Student: The target is a protein-L-isoaspartate O-methyltransferase from a Spirochaetota bacterium, and the binder is a 63-residue minibinder.

Target sequence: MKSLKKRKEEFIKFLQKNKIPKKVLDAFAAVNQQDFFDEIYEDRLYGQLPIPIGRGETSDEPLALARMIQYCGIKKDFHVLEIGTGSGYSTAVLAQLAKSVTTIEIDEELAVQAKQRFKKTGLSNIRIFHGDGTDIDESLGFFDAIIVLAGCKKRPLLLLHVAKPDSMIVFPMGPAHQQQIALMLNHRDDNVEGLYPVVFKEFCSFMPIIGIYG

Starting design: MTKEEELEMYVKMGLRAFKIYKTSEGEDTDNDVVLDAVFEYLKDSIEDEDEIDEVIEIVRSEV

Computed backbone of the complex, before any changes:
């Protein structure tokens, strides 16, 4: 089996071949997958097979994750909201790009585990909350980009309440076997539901969201 | 809805789609390439391509 270093290099080249921009590639390169997954799955690190993370959940599909992060348009001064912390791996990648990341995980055990991993890896620009990401309020603050890492059956319009003007909301939408990455722009001057256009991108496969959007 | 109100709505949709595509494709992407994507997007809402062309010309003037 190839070393983790070699497998990581190949993983970054795979993303590059799929036109993931350098800024996002550098964020993935700065994070070690082994810090966010159970060591019994070492053979799956940097591969294409799903990695169990507990509680019936698995790792995100790598290319879809990278594309969703790209589509957020993250700048260094951004405050980013992530719904679905999971193992914490995606959160750690986002933290390389943004000024801060607020992440919400509905499963208490996953939230506790991810929090410990953030501490161990020295990531200081992350806030993690255990809670229902479909039922949040302005006490969390306002965000320049929002990424939802679980499949939605309908637009997550309540997230607009914590979105800054012109922020991008990126989420998988559609039935379980035909999800697409969806992009929705918050334009607060027109708070009419029909004026929030959604642009669909590549097909993807994410675990369904728990809550009112699932 | 009046014809003028409908046109204004479609222009707003086009401007928002333009911004979405500009961000997702990259800020250095040629505006004409982005406007082509907006044209295809507007086909979901507008059957008459001459009407889409009218909307696109207004969006072009504002970006």

Where do the two meet?

Tutor: The target's site includes strand residues Asp166, Met168, Leu183, Leu185, Val199 and Lys201, loop residues His187, Leu195 and Pro197, and helical residues Gln70 and Tyr71. The binder meets it mainly with its first helix, joined by Tyr41 from its second. All the structures and outcomes here are model predictions, untested by experiment.

Student: Each mutant is compared with the running best, initially the starting design. What does T23S do?

Tutor: T23S is predicted to weaken binding. The binder's Thr23, in the first helix, rests against the target's Met168. Serine keeps the hydroxyl but lacks the methyl group, so lost packing is a plausible cause, though the mutant cannot be placed reliably enough to tell. Threonine stays.

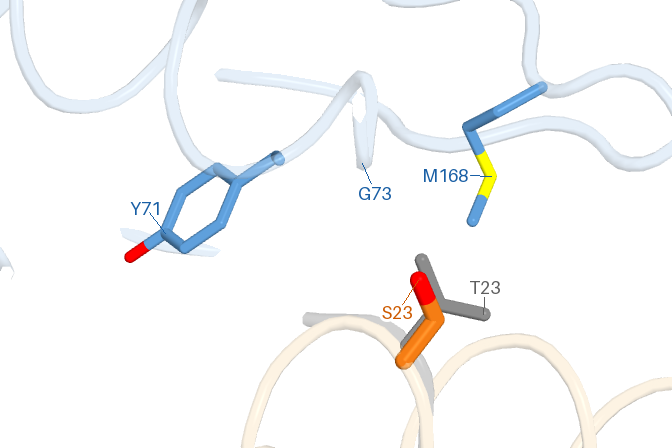
T23S laid onto the earlier design's pose, with the old side chain gray, the new one orange, and target residues Tyr71, Gly73 and Met168 blue. The close-ups each come from a single predicted structure, whose polar contacts are dashed; the text goes by what most predictions agree on, which may be fewer bonds.

Student: What about R16I, in the same helix?

Tutor: With R16I, computed binding goes up sharply. The binder's Arg16 forms a salt bridge with the target's Asp190 and a hydrogen bond to its Leu195 backbone, while lying against His187, Leu195 and Pro197. Isoleucine gives up the polar bonds, keeps the latter packing and adds the target's Leu185. This largely nonpolar patch seems to prefer a branched hydrocarbon to a long, charged chain. The mutant becomes the running best.

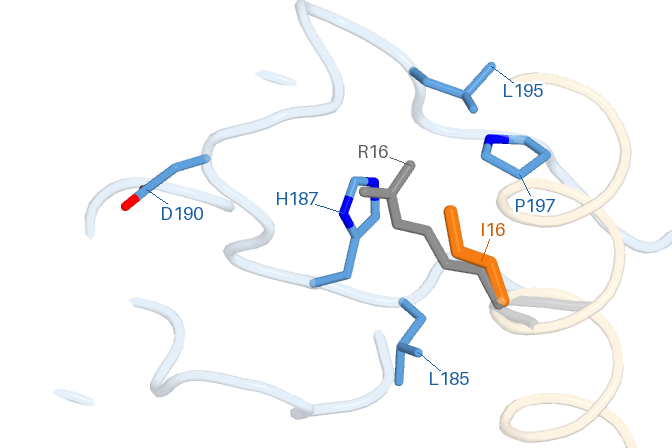
R16I with target residues Leu185, His187, Asp190, Leu195 and Pro197.

Student: And I16H at that position?

Tutor: I16H is predicted to bind far worse. Histidine still meets the target's Leu185 and Pro197 but loses His187 and Leu195, and the binder's Met13 also comes away from that Leu195. A flat, polar ring probably fits the patch poorly, and isoleucine is kept.

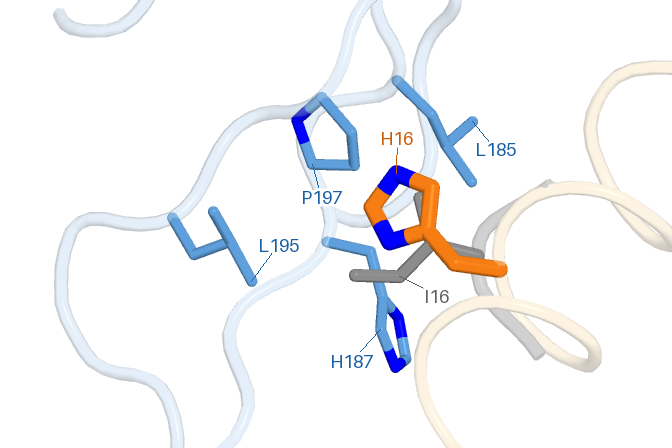
I16H with target residues Leu185, His187, Leu195 and Pro197.

Student: Farther along the helix, how does S24H fare?

Tutor: Computed binding goes down steeply with S24H. The binder's Ser24 sits against the target's Tyr71 and makes a backbone hydrogen bond with its Gln70. The mutant has no dependable bound arrangement, so its contacts are unknown, but a ring may be too large for such a close approach.

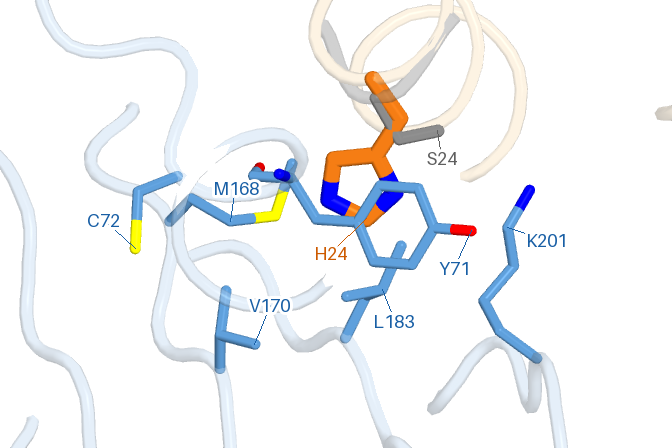
S24H laid onto the earlier design's pose, with target residues including Tyr71, Met168, Leu183 and Lys201.

Student: What happens with S24W?

Tutor: S24W is also predicted to weaken binding greatly, and again the binder's placement is uncertain. Tryptophan offers much more nonpolar surface than serine, yet that does not help beside the target's Gln70 and Tyr71. Both replacements suggest that space is limited, and the binder keeps Ser24.

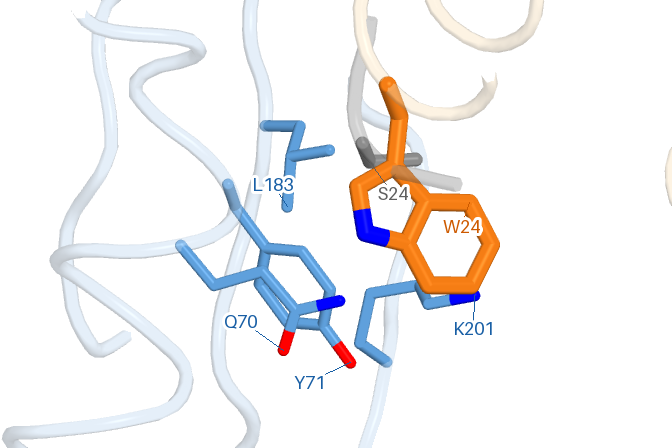
S24W with target residues Gln70, Tyr71, Leu183 and Lys201.

Student: What does K12Q do, earlier in the helix?

Tutor: K12Q leaves computed binding about the same. In the running best, the binder's Lys12 forms a salt bridge with the target's Asp189 and touches its Val192, whereas glutamine makes no lasting contact. Perhaps that bridge is worth little because water competes for both charges. The edit is not carried forward.

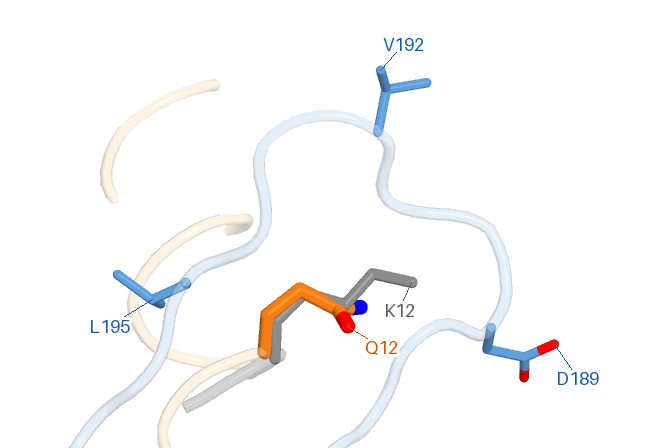
K12Q with target residues Asp189, Val192 and Leu195.

Student: How does I16V compare?

Tutor: The I16V mutant is predicted to bind worse. Valine retains the target's Leu185, His187 and Pro197 but no longer reaches Leu195. The binder's Lys19 gains packing against the target's Asp166, without making up the difference. Since valine is also branched and nonpolar, isoleucine's extra carbon appears to matter, and isoleucine remains.

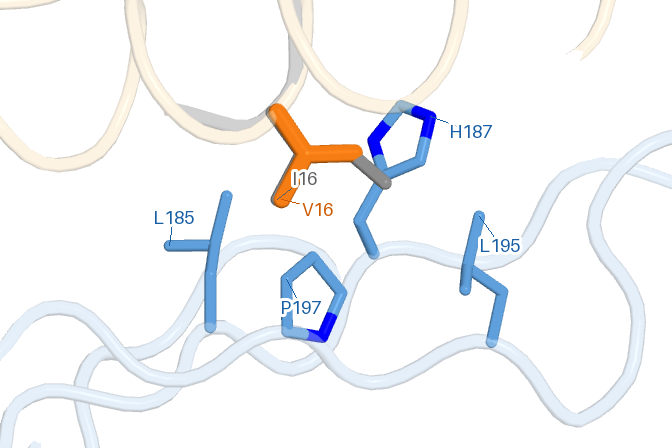
I16V with target residues Leu185, His187, Leu195 and Pro197.

Student: And E25Y, toward the end of the first helix?

Tutor: Computed binding goes down with E25Y. The binder's Glu25 forms a salt bridge with the target's Lys201, which tyrosine only grazes. A neutral ring apparently cannot replace the attraction between opposite charges, so glutamate stays.

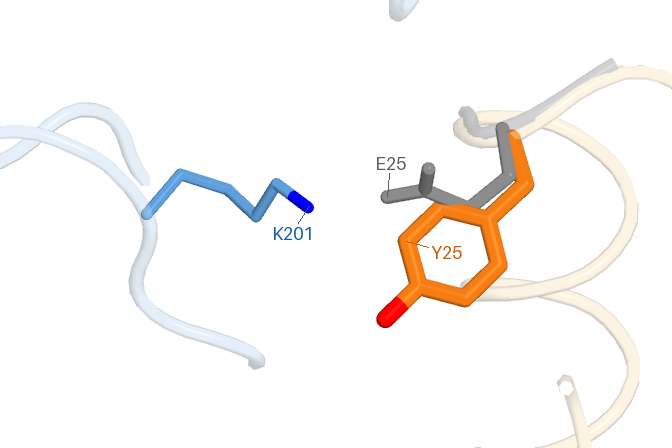
E25Y with target residue Lys201.

Student: What about K19R, in that helix too?

Tutor: K19R makes no appreciable difference to predicted binding. Like the binder's Lys19, arginine pairs with the target's Asp166 and lies against its Leu185. It also reaches the target's His187, with no evident benefit. Either positive side chain seems to serve, and the running best keeps lysine.

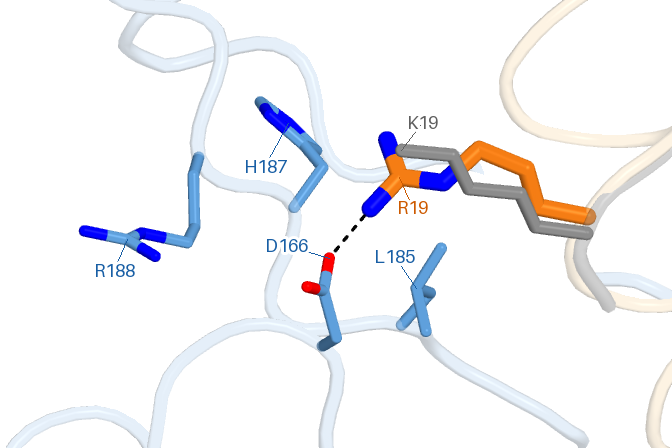
K19R with target residues Asp166, Leu185, His187 and Arg188.

Student: How does E25R turn out?

Tutor: E25R is predicted to weaken binding severely and is dropped. It replaces the negative partner of the target's Lys201 with a positive group. Repulsion would explain why this costs more than neutral tyrosine, although the mutant's position on the target is too uncertain to show that.

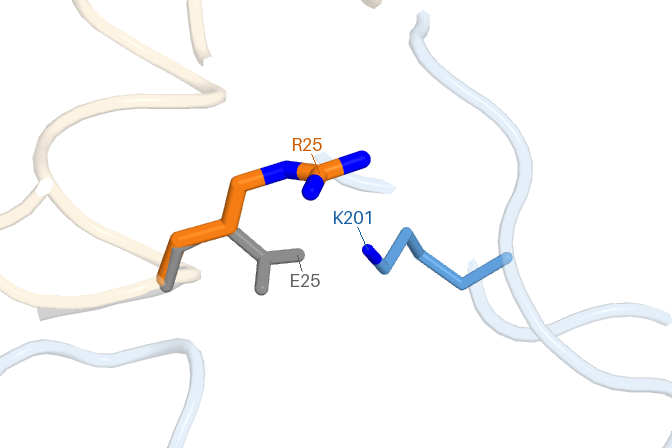
E25R with target residue Lys201.

Student: What does T23N do?

Tutor: The T23N mutant is predicted to bind much worse. Where threonine packs against the target's Met168, asparagine only brushes Met168 and Leu185. The backbone hydrogen bond between the binder's Ser24 and the target's Gln70 disappears too. A polar amide may sit badly on this nonpolar surface and unsettle its neighbor.

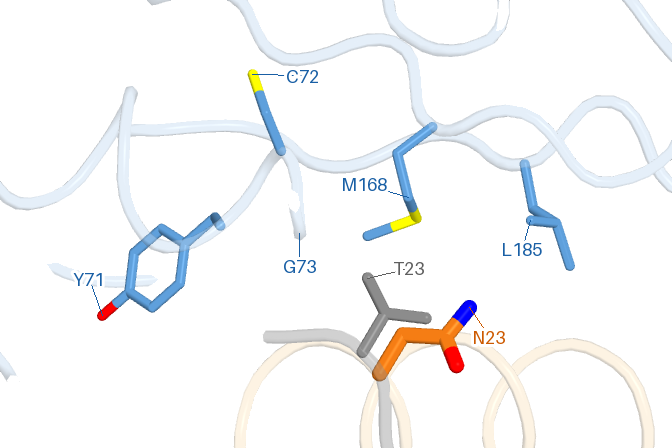
T23N with target residues including Tyr71, Met168 and Leu185.

Student: And T23I?

Tutor: T23I is predicted to strengthen binding. The partner is still the target's Met168, so the contacts alone do not explain the gain. Isoleucine keeps threonine's branching but has an ethyl group in place of the hydroxyl, which probably suits methionine better. That fits the losses with polar serine and asparagine. The running best now carries R16I and T23I.

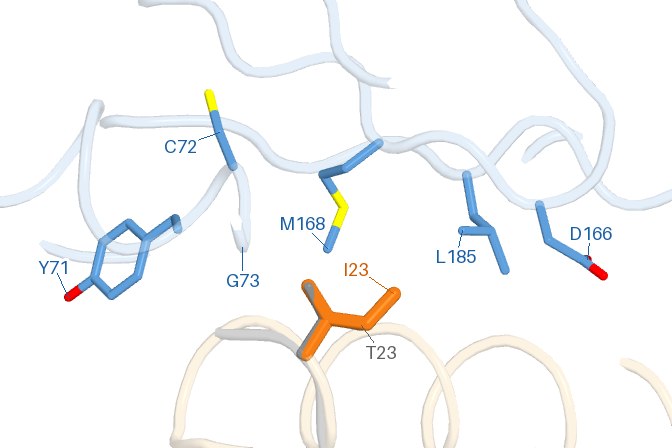
T23I with target residues including Tyr71, Asp166, Met168 and Leu185.

Student: What happens nearby with Y21F?

Tutor: Computed binding holds roughly steady with Y21F. The binder's Tyr21 leans on the target's Val199, and phenylalanine does likewise. This suggests that the ring supplies the contact and the hydroxyl adds little. Tyrosine is retained.

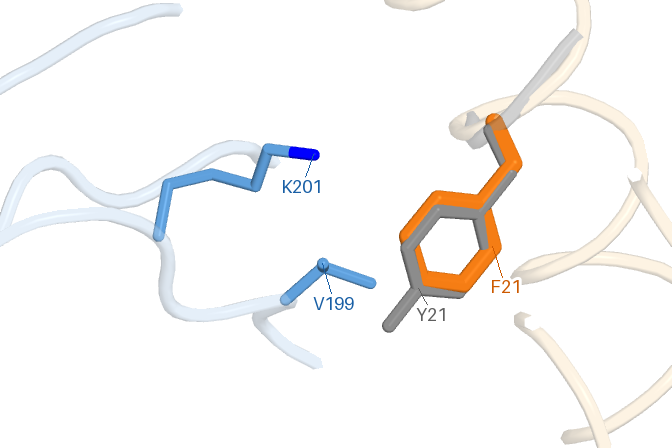
Y21F with target residues Val199 and Lys201.

Student: What about E62Q, in the binder's third helix?

Tutor: The E62Q mutant is predicted to bind about as well as the running best. Neither glutamate nor glutamine makes a persistent contact with the target, so removing this charge presumably leaves the interface undisturbed. The edit is not kept.

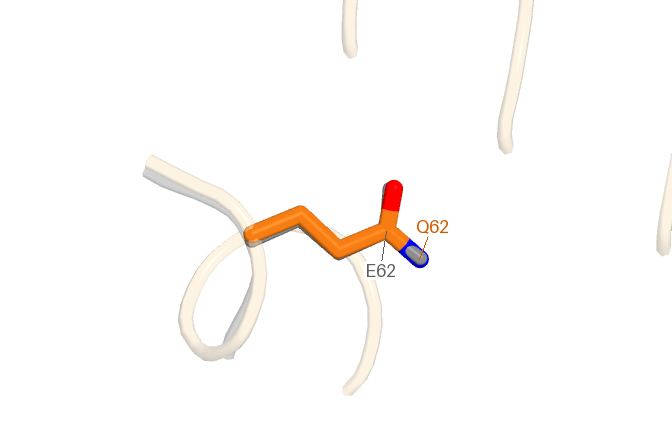
E62Q, with no target residue close enough to be drawn.

Student: Back in the first helix, what does A17V do?

Tutor: Computed binding goes up with A17V. The binder's Ala17 has no stable contact, while valine reaches the target's Pro197 and Val199. The binder's Met13 also gains contact with that Pro197, and its Tyr41 now packs against the target's Val198 and hydrogen-bonds to that residue's backbone. The added methyl groups likely fill a gap and help the neighbors settle. A17V joins the running best.

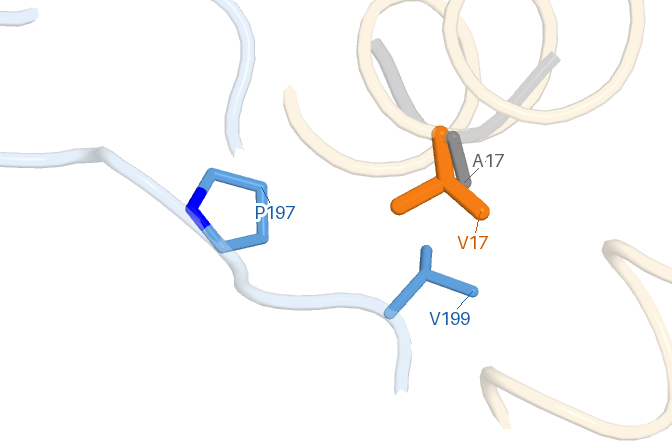
A17V with target residues Pro197 and Val199.

Student: How does K19R fare on this background?

Tutor: K19R again leaves predicted binding essentially unchanged. Both side chains form the salt bridge with the target's Asp166 and touch its Leu185, and here arginine adds no new partner. The shared charge and long stem seem sufficient, so lysine stays.

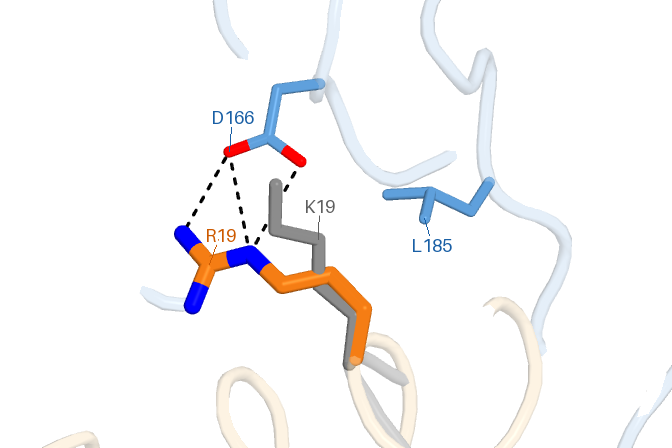
K19R with target residues Asp166 and Leu185.

Student: Which design is best overall?

Tutor: The one carrying R16I, A17V and T23I. It is predicted to bind far better than the start, and its interface is modelled with confidence.

Final design: MTKEEELEMYVKMGLIVFKIYKISEGEDTDNDVVLDAVFEYLKDSIEDEDEIDEVIEIVRSEV

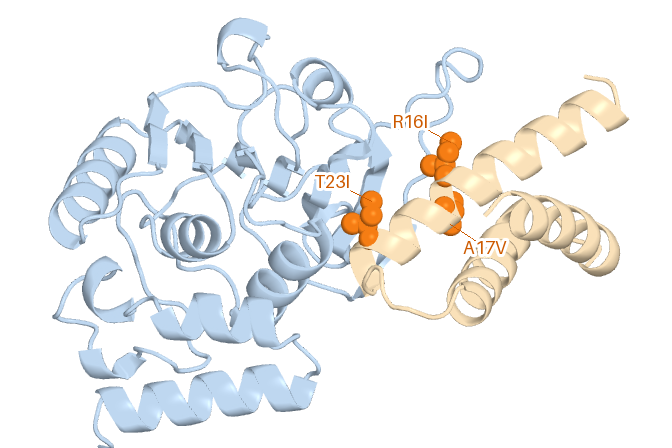
The whole final complex, with the target pale blue, the binder pale orange and the side chains that differ from the start as orange spheres.

Student: So what does this target want from a binder?

Tutor: The predictions favor a helix with a branched, nonpolar face. The binder's Ile16 spans the target's Leu185, His187, Leu195 and Pro197, its Val17 meets the target's Pro197 and Val199, and its Ile23 covers the target's Met168. Between them, the binder's unedited Ile20 contacts the target's Met168, Leu183, Leu185 and Val199. The binder's Met13, Tyr41 and an aromatic ring at position 21 extend the packing.

Around that face, they favor a small serine at binder position 24 and a glutamate at 25 opposite the target's Lys201, and they accept either lysine or arginine at 19 opposite its Asp166. On the binder, they argue against polar, charged or shorter side chains at 16, polar ones at 23, bulky rings at 24, and losing or, above all, reversing the negative charge at 25.